# A minibinder against a DinB family protein

The target is a DinB family protein.

Target sequence: MTDTQPLLTLRFQELTTQVQSAPGADSVVNLALPIAPAPLAREVLRHTPPTPLEIEQAIEWVEDAVMPARARLPEAFELQVEDAPLRDLVGSAGADPSTGGVARLSIQDVENLFSRLVALSEGRPATQDGLPSDGASAARLIILREVLHHWMLVGVTMA

Starting minibinder: SKELIEKLRKKMRKALNAVPEEEFEKDFEEFIEWFEKNKGDPANYTPADVFYYFLQFRFEKREQ

This is the structural model for those sequences.
């Protein structure tokens, strides 16, 4: 089957991460995940860069929010992320794949960014890496990574 | 259940290790009382939902 899959949009909100289908879509999705970058940065990812322990703890809680939500999603779908700070983060890291105004991150692109975050957390000088390493930036990357892995996605479009 | 609440306490304590122990324990005890009164049994919620409500509880407490 090569039919067009539903398109879902992920948005980082102040207290939750929202995942929604388009208005009027045949298959309605409206989820509020109980994790978001600001609360994670404020309470868990408190250092700049976050410590390895802080990253481990954030992954644990993001995973706890992301894994159960899979059952409420279509079996197959495309995902776009609507988040200007994420696009800025990717651009600063030199990883912006935009060609003709379309920007897509593969799961491998996200893994590469995550590996750079871990290296920063372990002491790599921040002035030698364009990846922003504040807690909110780390939270966005961690949430995105866990989403791709647990929802079995090969990539996302940055809207 | 007492066992679930203790598991949540330990897990949340690890994530919030920068919070002084006395402050955490007070907030957690107050939170569980509030949660059981206003939301119901924590066993009916995922750990991530309970954590989300705990972070919101702490945030709102500081705004008083």
């Amino acid at each position: 089957m090569t039919d067009t899959q539903p398109l879902l949009t992920l948005r980082f909100q102040e207290l939750t991460t929202q995942v929604q289908s388009a208005p009027g879509a045949d298959s309605v999705v409206n989820l509020a995940l109980p994790i978001a970058p600001a609360p994670l940065a404020r309470e868990v990812l408190r250092h700049t860069p976050p410590t390895p322990l802080e990253i481990e703890q954030a992954i644990e809680w993001v995973e706890d929010a992301v894994m159960p939500a899979r059952a409420r999603l279509p079996e197959a779908f495309e995902l776009q992320v609507e988040d200007a700070p994420l696009r800025d983060l990717v651009g600063s890291a030199g990883a912006d794949p935009s060609t003709g105004g379309v920007a897509r991150l593969s799961i491998q692109d996200v893994e590469n960014l995550f590996s750079r975050l871990v290296a920063l957390s372990e002491g790599r000088p921040a002035t030698q890496d364009g990846l922003p390493s504040d807690g909110a930036s780390a939270a966005r990357l961690i949430i995105l990574r866990e989403v791709l892995h647990h929802w079995m996605l090969v990539g996302v479009t940055m809207a | 259940s007492k066992e679930l609440i203790e598991k949540l306490r330990k897990k949340m304590r690890k994530a919030l290790n920068a919070v002084p122990e006395e402050e955490f324990e007070k907030d957690f005890e107050e939170f569980i009382e509030w949660f059981e009164k206003n939301k119901g049994d924590p066993a009916n919620y995922t750990p991530a939902d309970v954590f989300y409500y705990f972070l919101q509880f702490r945030f709102e407490k500081r705004e008083q």

All structures and effects on binding described here are a model's predictions, presumably reasonable guesses rather than measurements.

## The binder's loop and flanking helices

The first variant pairs the substitutions N17H and F59H, under which the binder's predicted affinity moves upward. In the binder's loop, N17 only grazes target L53, whereas H17 rests against it. On helix 3, H59 keeps the contact that F59 makes with target R42. A histidine ring may offer the leucine more surface than asparagine does, and the arginine a more polar neighbor than phenylalanine, but neither change is tested alone. This variant becomes the current lead.

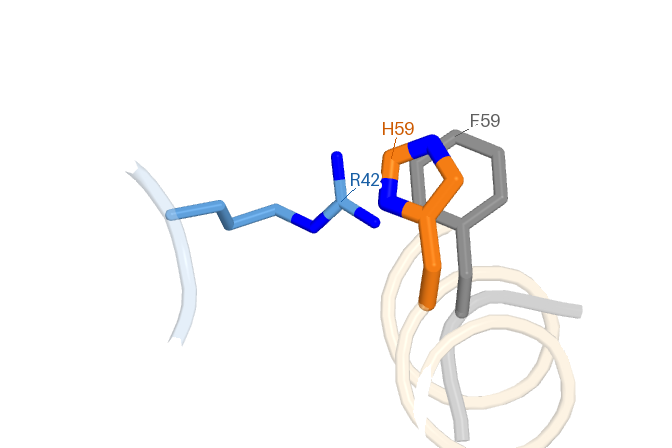
F59H beside target R42, with the old side chain in gray, the new one in orange and the target in blue. These views use one predicted model apiece and draw its polar contacts as dashes; the text follows the consensus of the predictions, so the two can differ.

According to the prediction, the K14H/H17K variant binds the target far worse than the current lead. In the lead, K14 on helix 1 lies against target Q57 and H17 against target L53. With the two side chains exchanged, the binder cannot be placed reliably. Its composition is unchanged, so the location of the long, charged chain or of the ring appears to matter. The exchange is dropped.

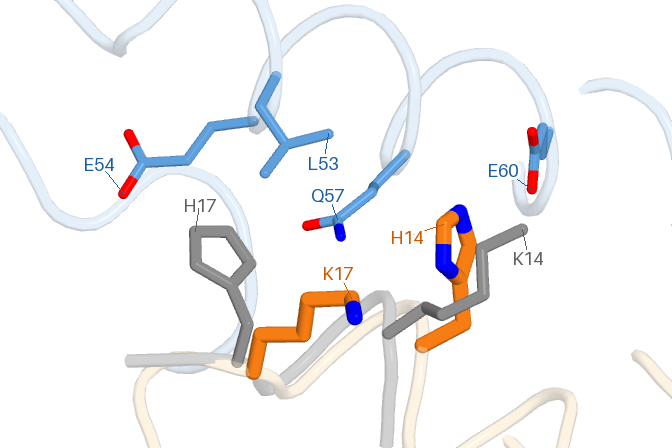
K14H and H17K near target L53, E54, Q57 and E60.

The binder with L55G is predicted to underperform the current lead by a wide margin. L55, on helix 3, sits against target E43, and the glycine variant has no convincing bound arrangement. Glycine removes the packing surface and also tends to loosen a helix, and either effect could account for the loss. Leucine stays.

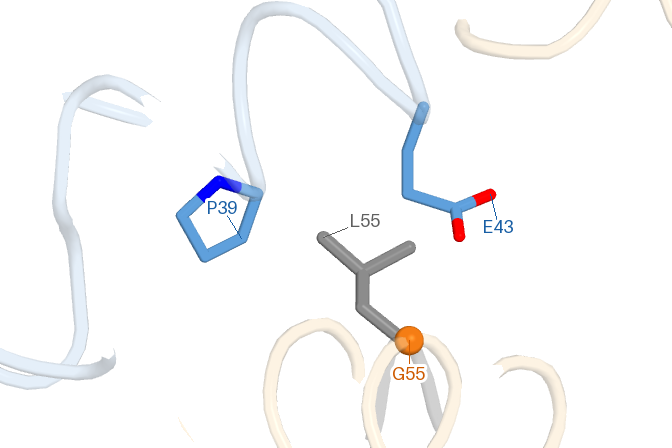
L55G next to target P39 and E43.

The Y52I/L55S variant is thought to leave the binder less able to bind the target. Binder Y52 touches target L15, T16 and P34, while I52 shifts to P34, I35 and P39. Binder S55 still meets target E43 and forms hydrogen bonds to it and to R42. Elsewhere, binder H17 gains contact with target E54, and binder A48 and D49 with target P34, but binder A18 leaves target R46. The new contacts apparently fail to repay what is given up, and the pair is set aside.

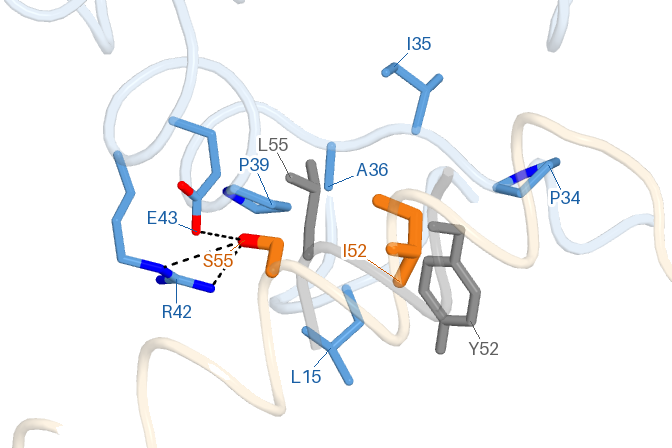
Y52I and L55S among target L15, P34, I35, A36, P39, R42 and E43.

In the model, the Y52N variant looks like a better binder than the current lead. N52 keeps the contact with target P34 and trades the tyrosine's packing against target L15 and T16 for a hydrogen bond to the L15 backbone. Binder D49 also settles against target P34. Loops often leave backbone groups free to pair, and a short amide may suit this one better than a bulky ring. Y52N joins the lead.

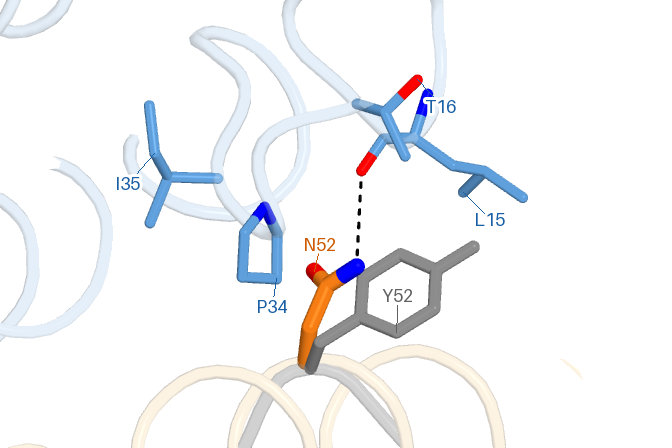
Y52N with target L15, T16, P34 and I35.

Under L55K and Q56S together, the computed affinity falls steeply. In the current lead, L55 nestles against target P39 and E43, and Q56 against target L15. The variant has no dependable docking position. Although lysine might seem a natural partner for the glutamate, this spot may call for nonpolar packing instead, and serine may be too short to reach target L15. The two effects cannot be separated, and neither substitution is kept.

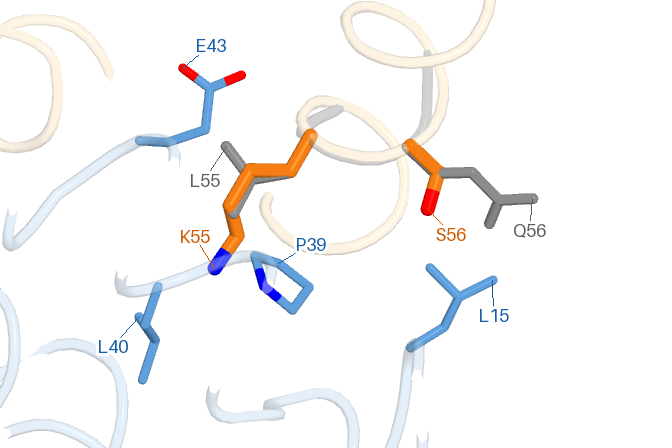
L55K and Q56S, laid onto the earlier design's pose, with target L15, P39, L40 and E43.

## Around target W61 and the neighboring loops

The prediction has the A48Y variant binding far worse than the current lead. A48, on binder helix 3, fits its methyl group against target D64 and A65. With tyrosine there, the model finds no trustworthy complex. The helices probably approach too closely at this point to admit a large ring, and alanine is retained.

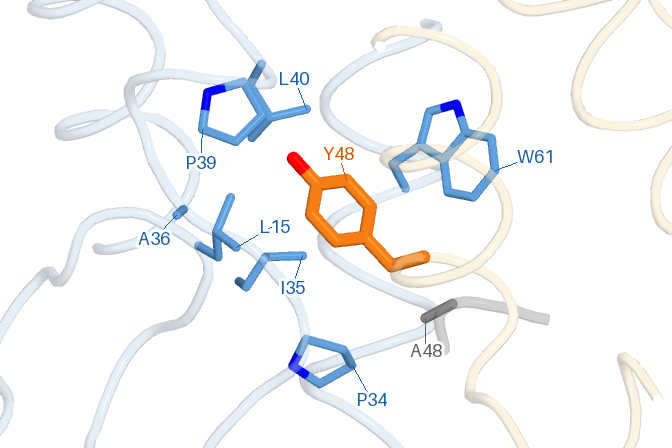
A48Y with target L15, P34, I35, A36, P39, L40 and W61.

The binder with K11W is expected to fall far short of the current lead. K11, on helix 1, lies along target W61 and forms a salt bridge with target D64. Lysine suits such a site because it carries a positive charge at the end of a hydrocarbon stem. Tryptophan adds bulk and removes the charge, which may be why the variant's placement becomes uncertain. The lead keeps K11.

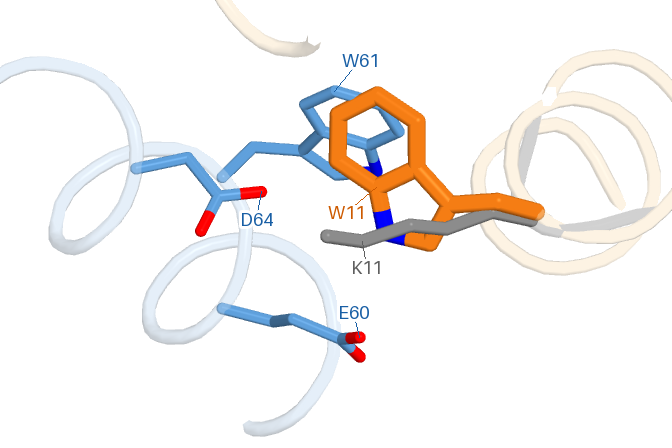
K11W, superimposed on the earlier design's pose, beside target E60, W61 and D64.

The F51M substitution is predicted to leave the binder less able to hold the target. F51, on helix 3, spans target V44 and W61, whereas M51 reaches only W61. Binder A15 gains a contact with that tryptophan, which does not appear to compensate. A broad, rigid ring seems to fill this hydrophobic space better than a flexible chain, and phenylalanine remains.

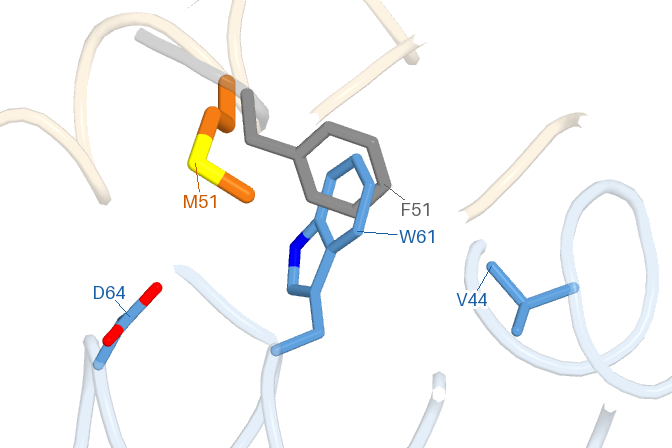
F51M among target V44, W61 and D64.

The A18S/D49E variant looks, as modelled, like a better binder than the current lead. The partners stay the same: binder position 18, in the loop, touches target R46, and position 49, on helix 3, touches target P34. Serine brings a hydroxyl near the arginine, and glutamate generally favors a helix more than aspartate does, but the contacts themselves do not explain the gain. Both substitutions are carried forward.

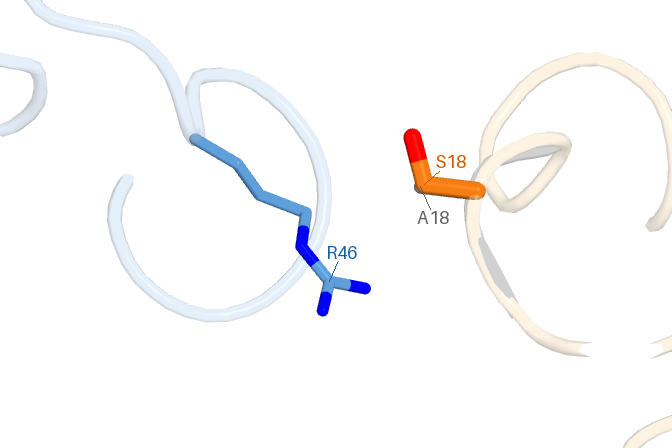
A18S beside target R46.

Under A15K and L16F, the predicted affinity moves sharply downward. In the current lead, A15 makes a backbone hydrogen bond to target Q57, and L16 only brushes target E43 and V44. Both replacements are larger, and the variant yields no credible binding geometry. Crowding where the end of binder helix 1 meets the target is plausible, although either substitution could be responsible. Both are discarded.

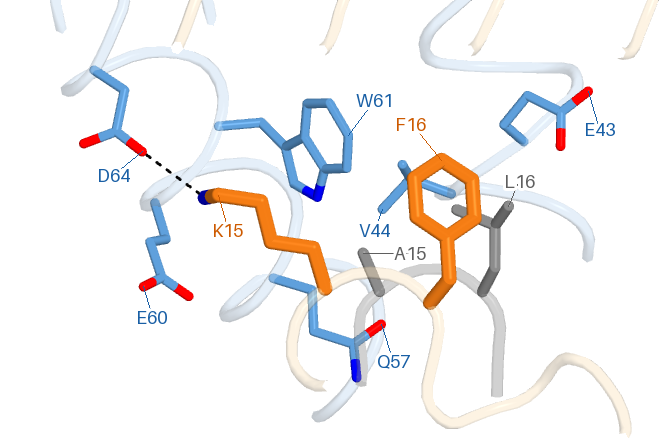
A15K and L16F with target E43, V44, Q57, E60, W61 and D64.

## Binder helix 3 along target P34 to V44

According to the prediction, the R62H variant binds about as well as the current lead. In the starting design, R62 forms a salt bridge with target E43 while lying near the like charge of target R42. In the current lead, however, it has no persistent partner, and neither does H62. That presumably explains the indifference, and R62 stays.

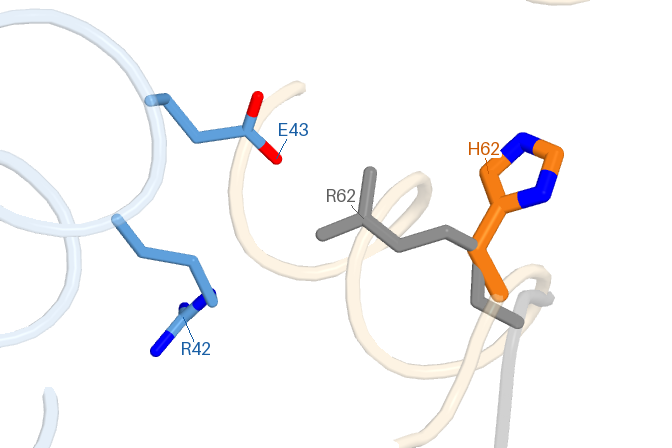
R62H near target R42 and E43.

The binder with H59N roughly matches the current lead in computed affinity. In this lead, H59 both rests against target R42 and hydrogen-bonds to it, and N59 does the same. Binder Q56 loses its contact with target L15 at no evident net cost. Either side chain can accept a hydrogen bond from arginine, which may make them interchangeable here. The lead retains histidine.

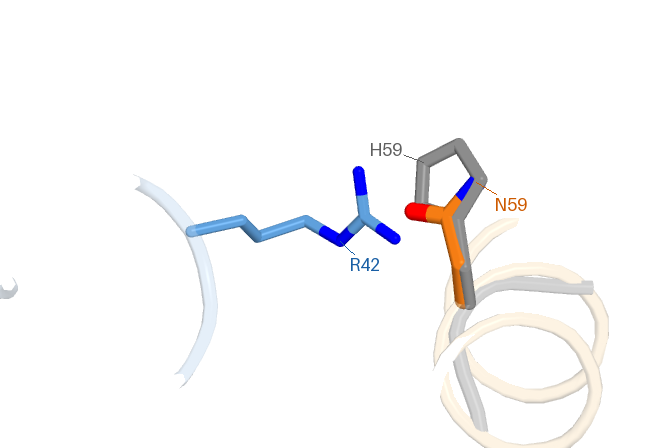
H59N facing target R42.

The E49R/L55F variant is thought to leave the binder much less able to bind. In the current lead, E49 meets target P34 and L55 meets target P39 and E43, but the model cannot settle on a complex for the variant. Phenylalanine may be too large for the space that leucine occupies, or the charge reversal at binder position 49 may do the damage. Neither is adopted.

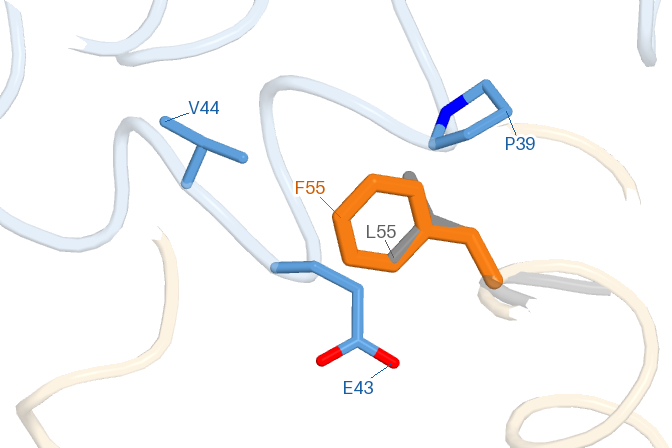
L55F, placed on the earlier design's pose, with target P39, E43 and V44.

The modelled E49Q/F51L variant looks like a worse binder than the current lead. Q49 preserves the contact with target P34, while L51 holds on to target W61 but loses V44. The resemblance to F51M suggests that the missing ring matters, though removing the charge at binder position 49 could also contribute. The lead is unchanged.

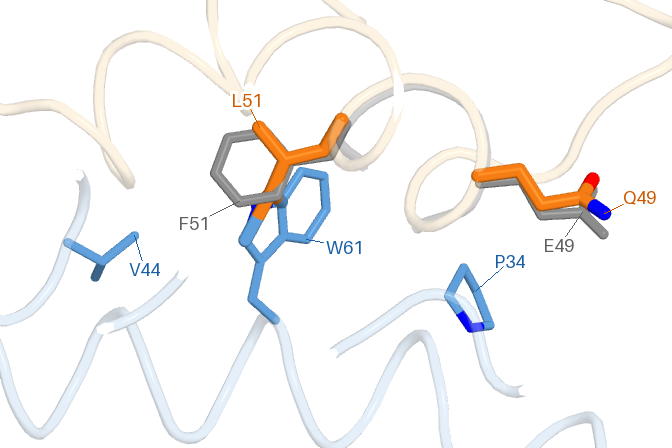
F51L and E49Q with target P34, V44 and W61.

## The binder's loop and the hydrophobic center

Under S18Q, the predicted affinity hardly moves from that of the current lead. S18 leans on target R46, whereas the longer Q18 hydrogen-bonds to target H47 and E54. Binder R58 also ceases to lie near the like charge of target R46. These changes sound favorable, but exposed hydrogen bonds compete with water and may earn little. Serine is kept.

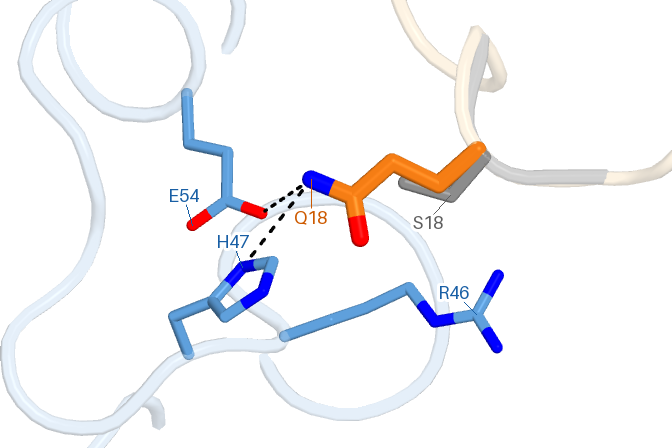
S18Q with target R46, H47 and E54.

According to the prediction, the L16I/F51T variant binds far worse than the current lead. I16 makes firmer contact with target E43 than L16 does, but T51 loses target V44 and touches only W61. Binder K11 and M12 both come away from that tryptophan, while binder A15 and L55 move against it. The salt bridge to target E60 passes from binder K11 to K14. A small, polar threonine probably cannot support the original packing, although the effect of L16I is not isolated. The variant is rejected.

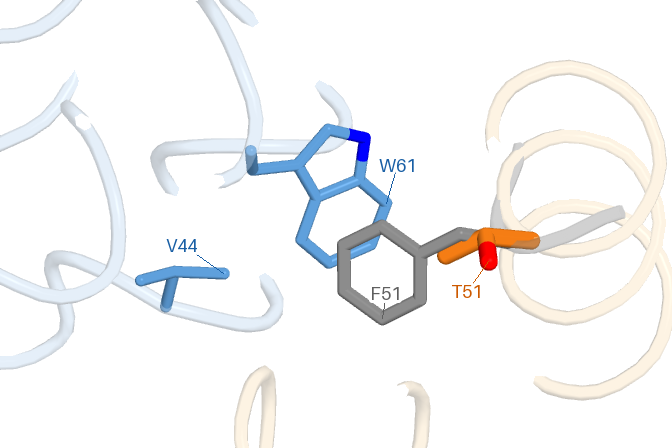
F51T beside target V44 and W61.

## The interface as a whole

The best design overall carries N17H, A18S, D49E, Y52N and F59H, and is predicted to bind far better than the starting minibinder.

Final sequence: SKELIEKLRKKMRKALHSVPEEEFEKDFEEFIEWFEKNKGDPANYTPAEVFNYFLQFRHEKREQ

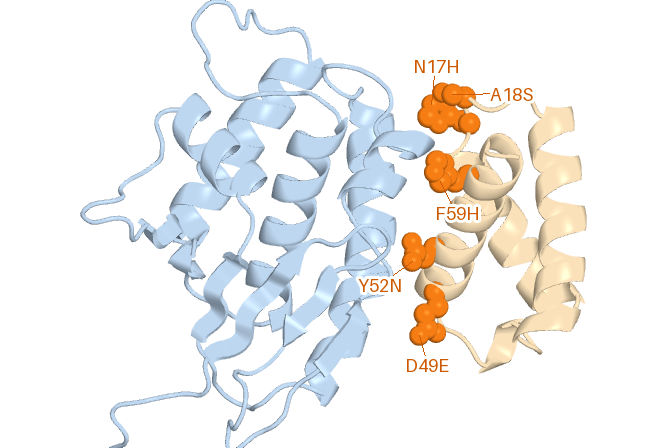
The final complex, with the target in pale blue, the binder in pale orange and the side chains that differ from the start as orange spheres.

The predictions favor a binder that surrounds target W61 with its own K11, M12, P47 and F51. Binder position 51 does best with phenylalanine, which also reaches target V44, a contact missing from the methionine, leucine and threonine variants. Position 11 favors lysine, which combines packing with salt bridges to target E60 and D64. Along binder helix 3, the preference is for a small A48 against target D64 and A65, and an aliphatic L55 against target P39 and E43. Every variant that replaces this leucine fares worse, though only glycine is tried alone.

Around this center, the predictions favor polar side chains: asparagine at binder position 52 for the backbone of target L15, and histidine or asparagine at 59 for target R42. Binder H17, S18 and E49 belong to favorable pairs of substitutions, so their individual worth is uncertain, and positions 18 and 62 tolerate some change.

The predictions argue against bulky rings at binder positions 11 and 48, against giving up F51 or L55, and against enlarging 15 and 16 together or exchanging K14 and H17. Added hydrogen bonds alone do not assure better predicted binding, and every gain seen here leaves the central side chains in place.